Designing a minibinder against YtxJ

The target was the bacillithiol system redox-active protein YtxJ from Bacteroidota.

Target sequence: MVFDLFKRSASAQDELPEGWKHLSSLDELDAAWQRSEHLPVAFFKHSTRCGISRMVLREFIQQWQQDAPEVELFYLDLLQHRAISQAIAQRSGVVHESPQVVLVQAGQVLHHASHHSISVAELRKALGNA

Starting binder: QSEEERARRFVNDLEENANDEEFEDLFESPREKESLVSKMTRHFIENGDYDLLRKFVRIIFRHQ

Structure prediction before any mutation:
């Protein structure tokens, strides 16, 4: 119980898995898209004030920590970076939803999911089928 | 995990984590609420999961 209290604070965003990157500029988005030519990249769109987005992110982090896929994950704070969110939707052709994950390999969308459909297992499945 | 299993888990997690003080902040916007409610309702009806549908509706519309 005490250990759970440390994890239940608003620190879900403060305790992102090791290796996750914060996406905070259009230049970083361009670089991430180019990087997908070499290693799959995923964009996780999160609304920090949205209870469903927090629930889904917490579960996704737990799944990631159990069995992390070989994917470079870029975390996007939707409230601070609406322009980047719009650019992802424009480049990917995936209509924006929140929360949402978009998986890109070699400049192509392999998988996207929103809300309850977001899962690490589905990311791994999409990578295995590619 | 099938889509059905994930939908069930989502409703249970929503029930566990929803409370009166945070309920209005569950969604990013009214549009997101409408979209999710429509998708989940259709999913439950198509699969005959009326117990989950009833539970979901109770959680979402608790303060009507």
């Amino acid at each position: 119980m005490v250990f759970d209290l440390f994890k239940r604070s608003a620190s879900a965003q403060d305790e992102l898995p090791e290796g996750w990157k914060h996406l905070s500029s259009l230049d970083e988005l361009d670089a991430a898209w180019q990087r997908s030519e070499h290693l799959p990249v995923a964009f996780f769109k999160h609304s920090t004030r949205c209870g469903i987005s927090r629930m889904v992110l917490r579960e996704f982090i737990q799944q990631w920590q159990q069995d992390a896929p070989e994917v470079e994950l870029f975390y996007l704070d939707l409230l601070q970076h609406r322009a980047i969110s719009q650019a992802i939707a424009q480049r990917s052709g995936v209509v924006h939803e929140s929360p949402q994950v978009v998986l890109v390999q070699a400049g192509q969308v392999l998988h996207h999911a929103s809300h309850h459909s977001i899962s690490v297992a589905e990311l791994r499945k999409a990578l295995g089928n590619a | 995990q099938s889509e059905e299993e994930r939908a069930r888990r989502f409703v249970n997690d929503l029930e566990e984590n929803a409370n009166d003080e945070e309920f209005e902040d569950l969604f990013e916007s009214p549009r997101e609420k409408e979209s999710l409610v429509s998708k989940m309702t259709r999913h439950f009806i198509e699969n005959g999961d009326y117990d989950l549908l009833r539970k979901f509706v109770r959680i979402i519309f608790r303060h009507q």

Every structure and binding outcome here was computed rather than measured.

1. With E3L, E28I and L36I introduced, predicted affinity fell. In the starting binder, Glu3 hydrogen-bonded to target His116 and Ser117, loop residue Glu28 to target Ser98, and Leu36 rested against target His115. Losing those hydrogen bonds may have hurt, but the variant could not be placed reliably. The starting binder remained the working design.

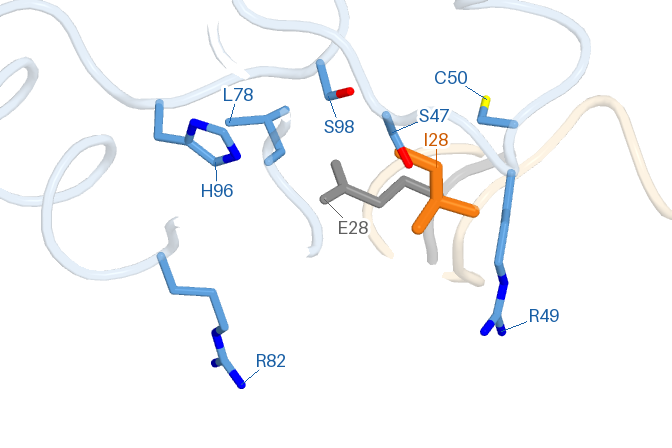
E28I near target Ser47, Arg49 and Ser98, with the old side chain gray, the new one orange and target residues blue. The close-ups each come from a single predicted structure, whose polar contacts are dashed; a bond that most other predictions lack is treated as absent in the text.

2. Carrying E28D, the binder was expected to attach about as firmly as before. The shorter carboxylate stayed against target Ser98 but moved its hydrogen bond from there to target Ser47, apparently an even trade. The mutation was not kept.

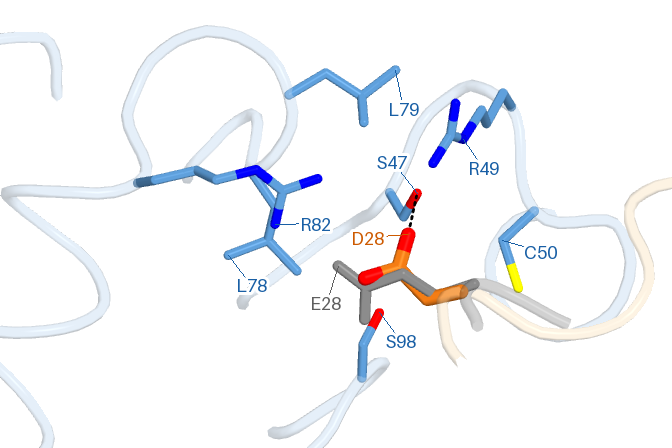
E28D beside target Ser47, Arg82 and Ser98.

3. The E32D variant was predicted to bind far more avidly than the working design, and replaced it. In helix 2, Asp32 kept the hydrogen bonds to target His115 and the Ser98 backbone while now nestling against both residues. Binder Arg31 also gained a salt bridge to target Glu97. The shorter side chain probably allowed a closer fit, outweighing its proximity to that same negative charge.

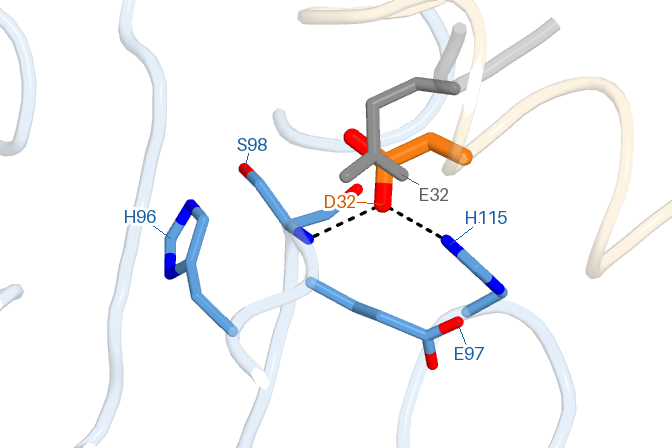
E32D among target Glu97, Ser98 and His115.

4. For the D25L, H43I and F61A variant, computed affinity improved, and all three were carried forward. Loop residue Leu25 kept the backbone hydrogen bond to target Gly51 and added packing against target Arg49 and Cys50. In helix 2, Ile43 reached target His116, whereas position 61 in helix 3 stayed off the interface. Added nonpolar contact plausibly helped, as might a new salt bridge from binder Glu28 to target Arg49, but no mutation was tested alone.

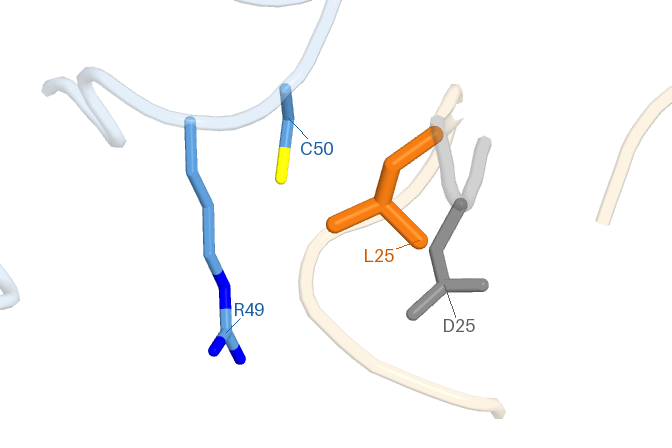
D25L next to target Arg49 and Cys50.

5. With L26N introduced, modelled affinity held steady, so the working design stood. Leu26 had lain against target Ile52 and shared a backbone hydrogen bond with it. Asn26 instead bonded to the backbone of target Arg49 and touched target Cys50. Binder Leu25 picked up contact with target Ile52, perhaps compensating.

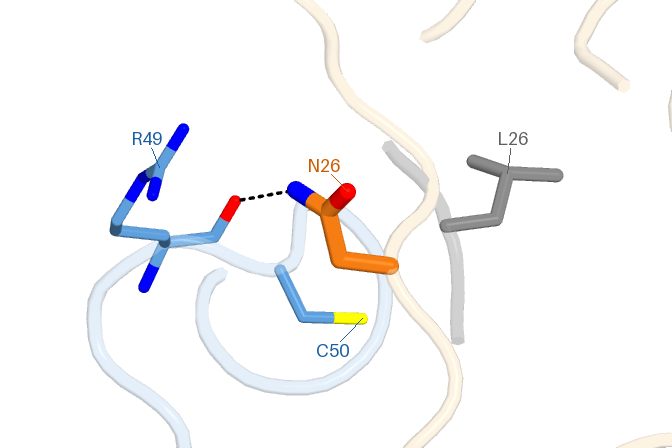
L26N near target Arg49 and Cys50, with the old binder overlaid on the new pose.

6. Carrying E22K, L26R and S35D, the binder was predicted to attach less firmly, and the set was dropped. Position 22 lost its backbone hydrogen bond to target Arg54, Arg26 sat beside target Arg49, and Asp35 put a carboxylate where serine had hydrogen-bonded to target Glu97. Repulsion between like charges probably contributed.

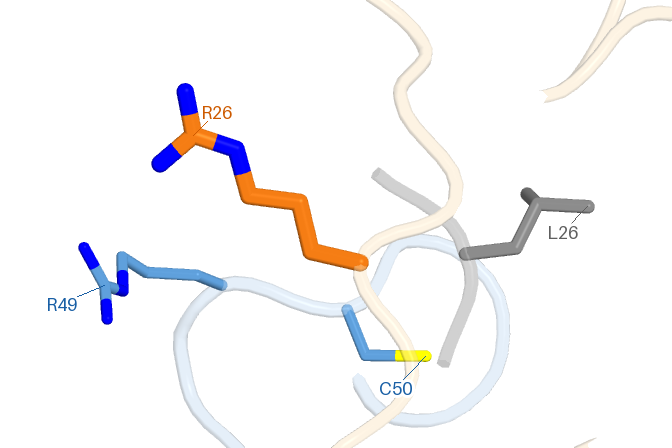
L26R near target Arg49 and Cys50, with the old binder overlaid on the new pose.

7. The E3D, D13N and L25A variant was expected to bind far less avidly and was discarded. Glu3 had only grazed target His116, Asp13 had touched target Met55, and Leu25 had covered target Arg49 and Cys50. Alanine would offer less packing surface there, but without a dependable model of the complex the cause remained open.

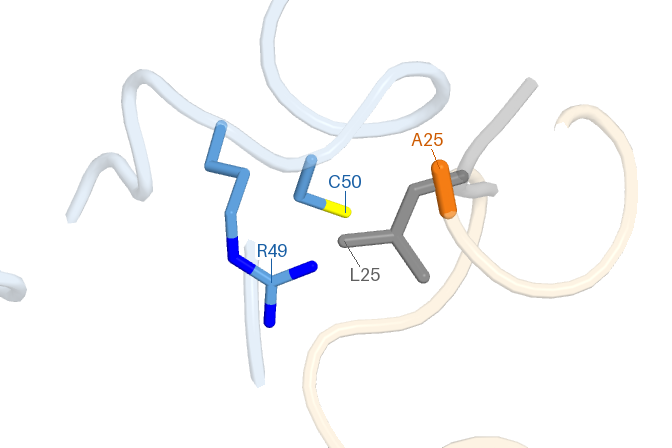
L25A beside target Arg49 and Cys50.

8. For the Q1I, E3Y and L14S variant, predicted affinity declined sharply, leaving the working design unchanged. Gln1 and Glu3 had made little or no contact, while Leu14 in helix 1 leaned on target Met55. A small polar serine would suit that hydrophobic neighbour poorly, though no reliable binding arrangement emerged to confirm this.

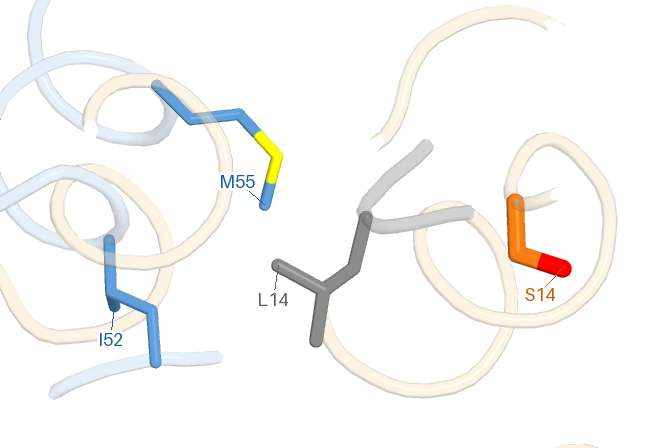
L14S near target Ile52 and Met55, with the variant superimposed on the earlier pose.

9. With F10M, E22D and R31Q introduced, computed affinity fell, and none was kept. Phe10 in helix 1 had spanned target Ile52, Met55 and His116, while methionine reached only the histidine. Asp22 merely brushed target Arg54, and neutral Gln31 lost both the salt bridge to target Glu97 and the contact with target Val95. Any of these losses could have mattered.

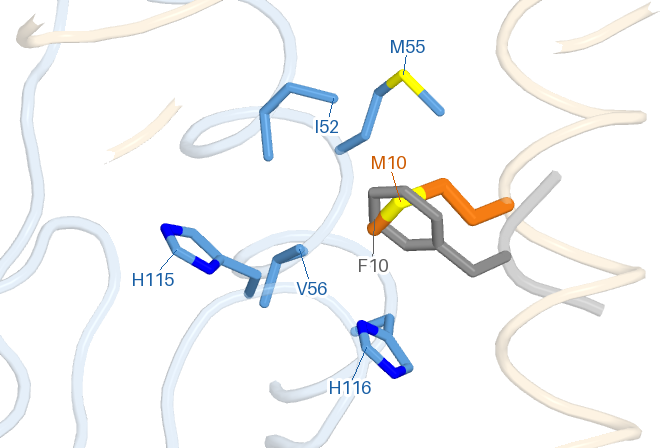
F10M facing target Ile52, Met55 and His116.

10. Carrying N17A, E28G and D32S, the binder was expected to attach far less firmly and was set aside. Asn17 had hydrogen-bonded to target Arg58, Glu28 had formed salt bridges with target Arg49 and Arg82, and Asp32 had bonded to target Ser98 and His115. The smaller replacements presumably could not sustain this polar network, although their placement was uncertain.

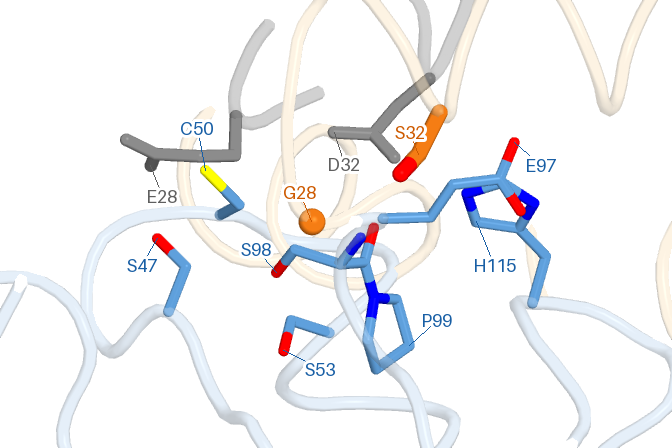
D32S and E28G near target Ser47, Ser98 and His115, with the variant superimposed on the earlier pose.

11. The N17L, K39D and R58D variant was predicted to bind more avidly and became the working design. Leu17 in helix 1 gave up the hydrogen bond to target Arg58 and lay against target Gly51 as well as Met55, while binder Glu21 gained a salt bridge to that arginine. Position 39 still touched target His116, and the binder's own position 58 made no lasting contact either way. Leucine plausibly suited the nonpolar patch, but its contribution was not isolated.

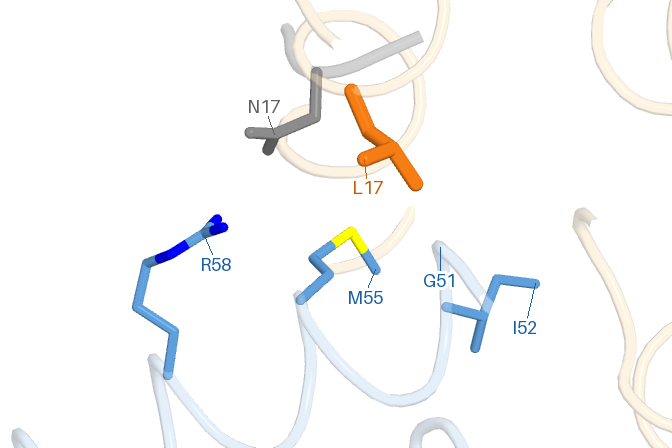
N17L beside target Gly51, Met55 and Arg58.

12. For the L14H, D32N and S35E variant, modelled affinity dropped steeply, and the set was rejected. No trustworthy complex emerged, so the explanations are tentative. His14 brought polarity to where leucine had met target Ile52 and Met55, Asn32 altered the group bonding to target Ser98 and His115, and Glu35 replaced a hydrogen-bond partner of target Glu97 with a like charge.

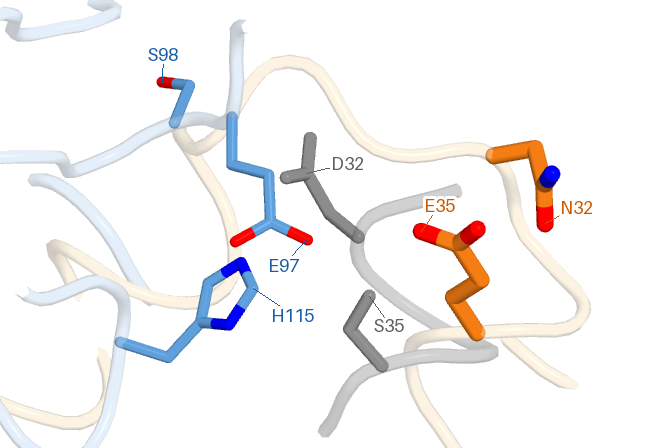
D32N and S35E near target Glu97, Ser98 and His115, with the variant superimposed on the earlier pose.

13. With E28D introduced into this newer background, predicted affinity held steady, and Glu28 stayed. Aspartate kept the hydrogen bond to target Ser47 and the salt bridge to target Arg82, lost the bridge to target Arg49, and touched target Cys50. Either acid seemed to serve here.

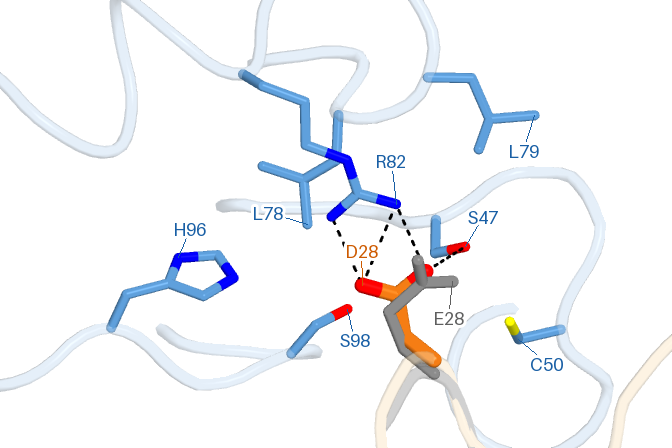
E28D among target Ser47, Cys50 and Arg82.

14. Carrying D20S, F23V and D39S, the binder was expected to attach with similar firmness, and the mutations were not adopted. Position 20 stayed off the interface, Val23 exchanged contact with target Gly51 for a slight touch on target Arg54, and Ser39 hydrogen-bonded to target His116. Small gains and losses may have cancelled.

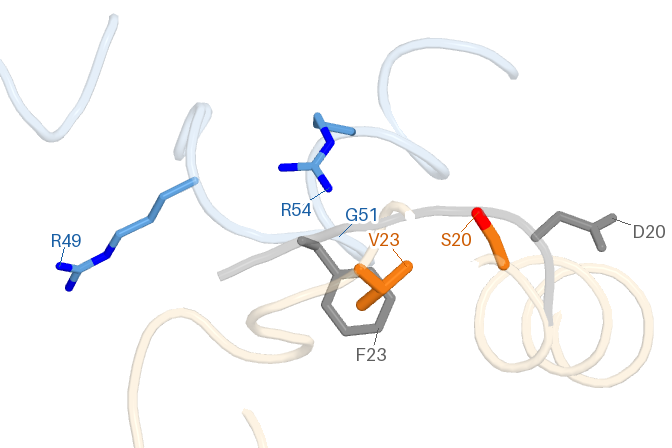
F23V and D20S shown with target Arg49, Gly51 and Arg54.

15. The R31K variant was predicted to bind far less avidly, so Arg31 was retained. From helix 2, arginine had lain across target Val95 and Glu97 and formed a salt bridge with the latter. Lysine only skimmed the valine, and binder contacts with target Arg54 and Arg58 also lapsed. Positive charge alone was evidently insufficient, perhaps because the site needed arginine's reach and flat guanidinium group.

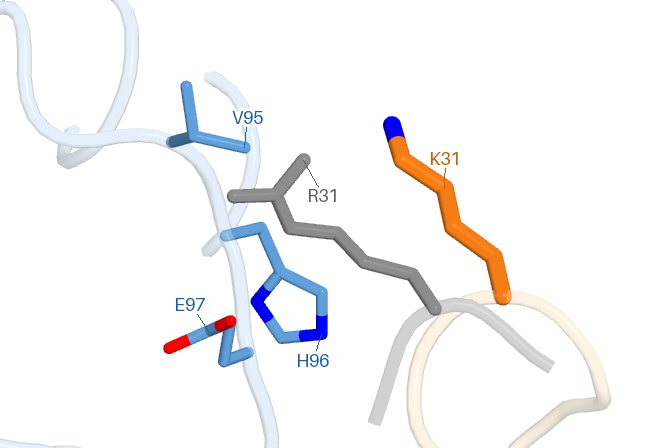
R31K next to target Val95, His96 and Glu97.

16. For the L26K, E28W and L36M variant, computed affinity declined greatly, and nothing was carried forward. Lys26 lost both the packing and the backbone hydrogen bond with target Ile52. Trp28 and Met36 each reached that isoleucine, but tryptophan gave up glutamate's bonds to target Ser47, Arg49 and Arg82. The new hydrophobic contacts apparently could not replace the loop's anchors.

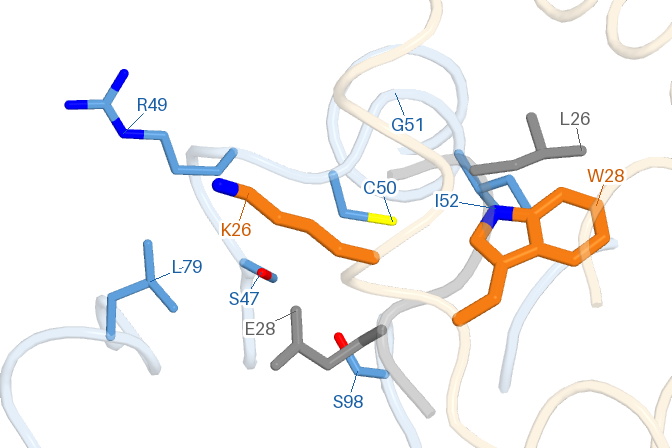
E28W and L26K with target Ser47, Arg49 and Ile52.

17. With F10L, E24R and D39E introduced, predicted affinity fell heavily, and the working design stood. The binder shifted on the target. Leu10 only grazed target Ile52, Met55 and His116, Arg24 lost the contact with target Arg49, and Glu39 scarcely met target His116 and Ser117. Losing the aromatic ring may have loosened the fit, though charge reversal at position 24 or the longer acid at 39 could also have contributed.

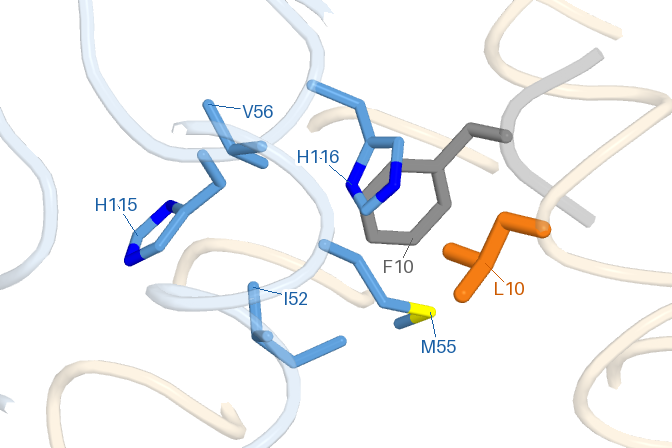
F10L facing target Ile52, Met55 and His116.

The best design overall was variant 11, carrying N17L, D25L, E32D, K39D, H43I, R58D and F61A. It was predicted to bind far better than the starting binder, with a confidently modelled interface.

Final binder: QSEEERARRFVNDLEELANDEEFELLFESPRDKESLVSDMTRIFIENGDYDLLRKFVDIIARHQ

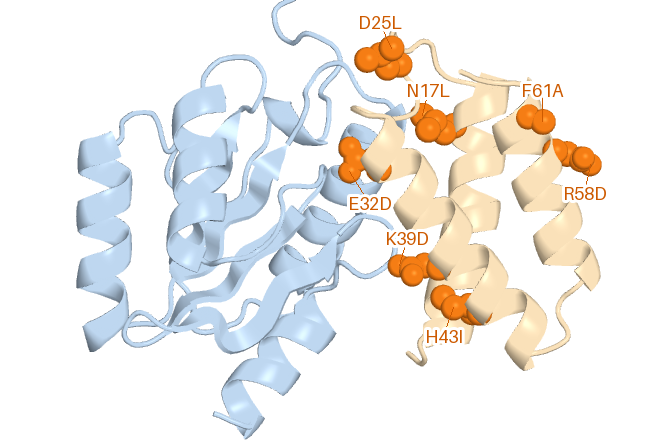
The final complex, with the target pale blue, the binder pale orange and side chains that differ from the start as orange spheres.

Against this target, the predictions most clearly favor Arg31 and Asp32 in the binder's helix 2, both supported by single mutations: a long guanidinium side chain for target Val95 and Glu97, and a short carboxylate for target Ser98 and His115. Grouped mutations suggest keeping aromatic Phe10 and hydrophobic Leu14 and Leu17 in binder helix 1, around target Ile52 and Met55. In the binder's loop, the models favor leucine at 25, backbone hydrogen bonds to the target's Arg49 to Ile52 stretch, and either acid at 28 facing target Ser47 and Arg82.

The predictions argue against lysine at binder position 31. Less conclusively, since these changes came in groups, they also argue against replacing Phe10, polar residues at 14, positive charge at 24 or 26, removing the acid at 28 or 32, and putting an acid in place of Ser35 beside target Glu97.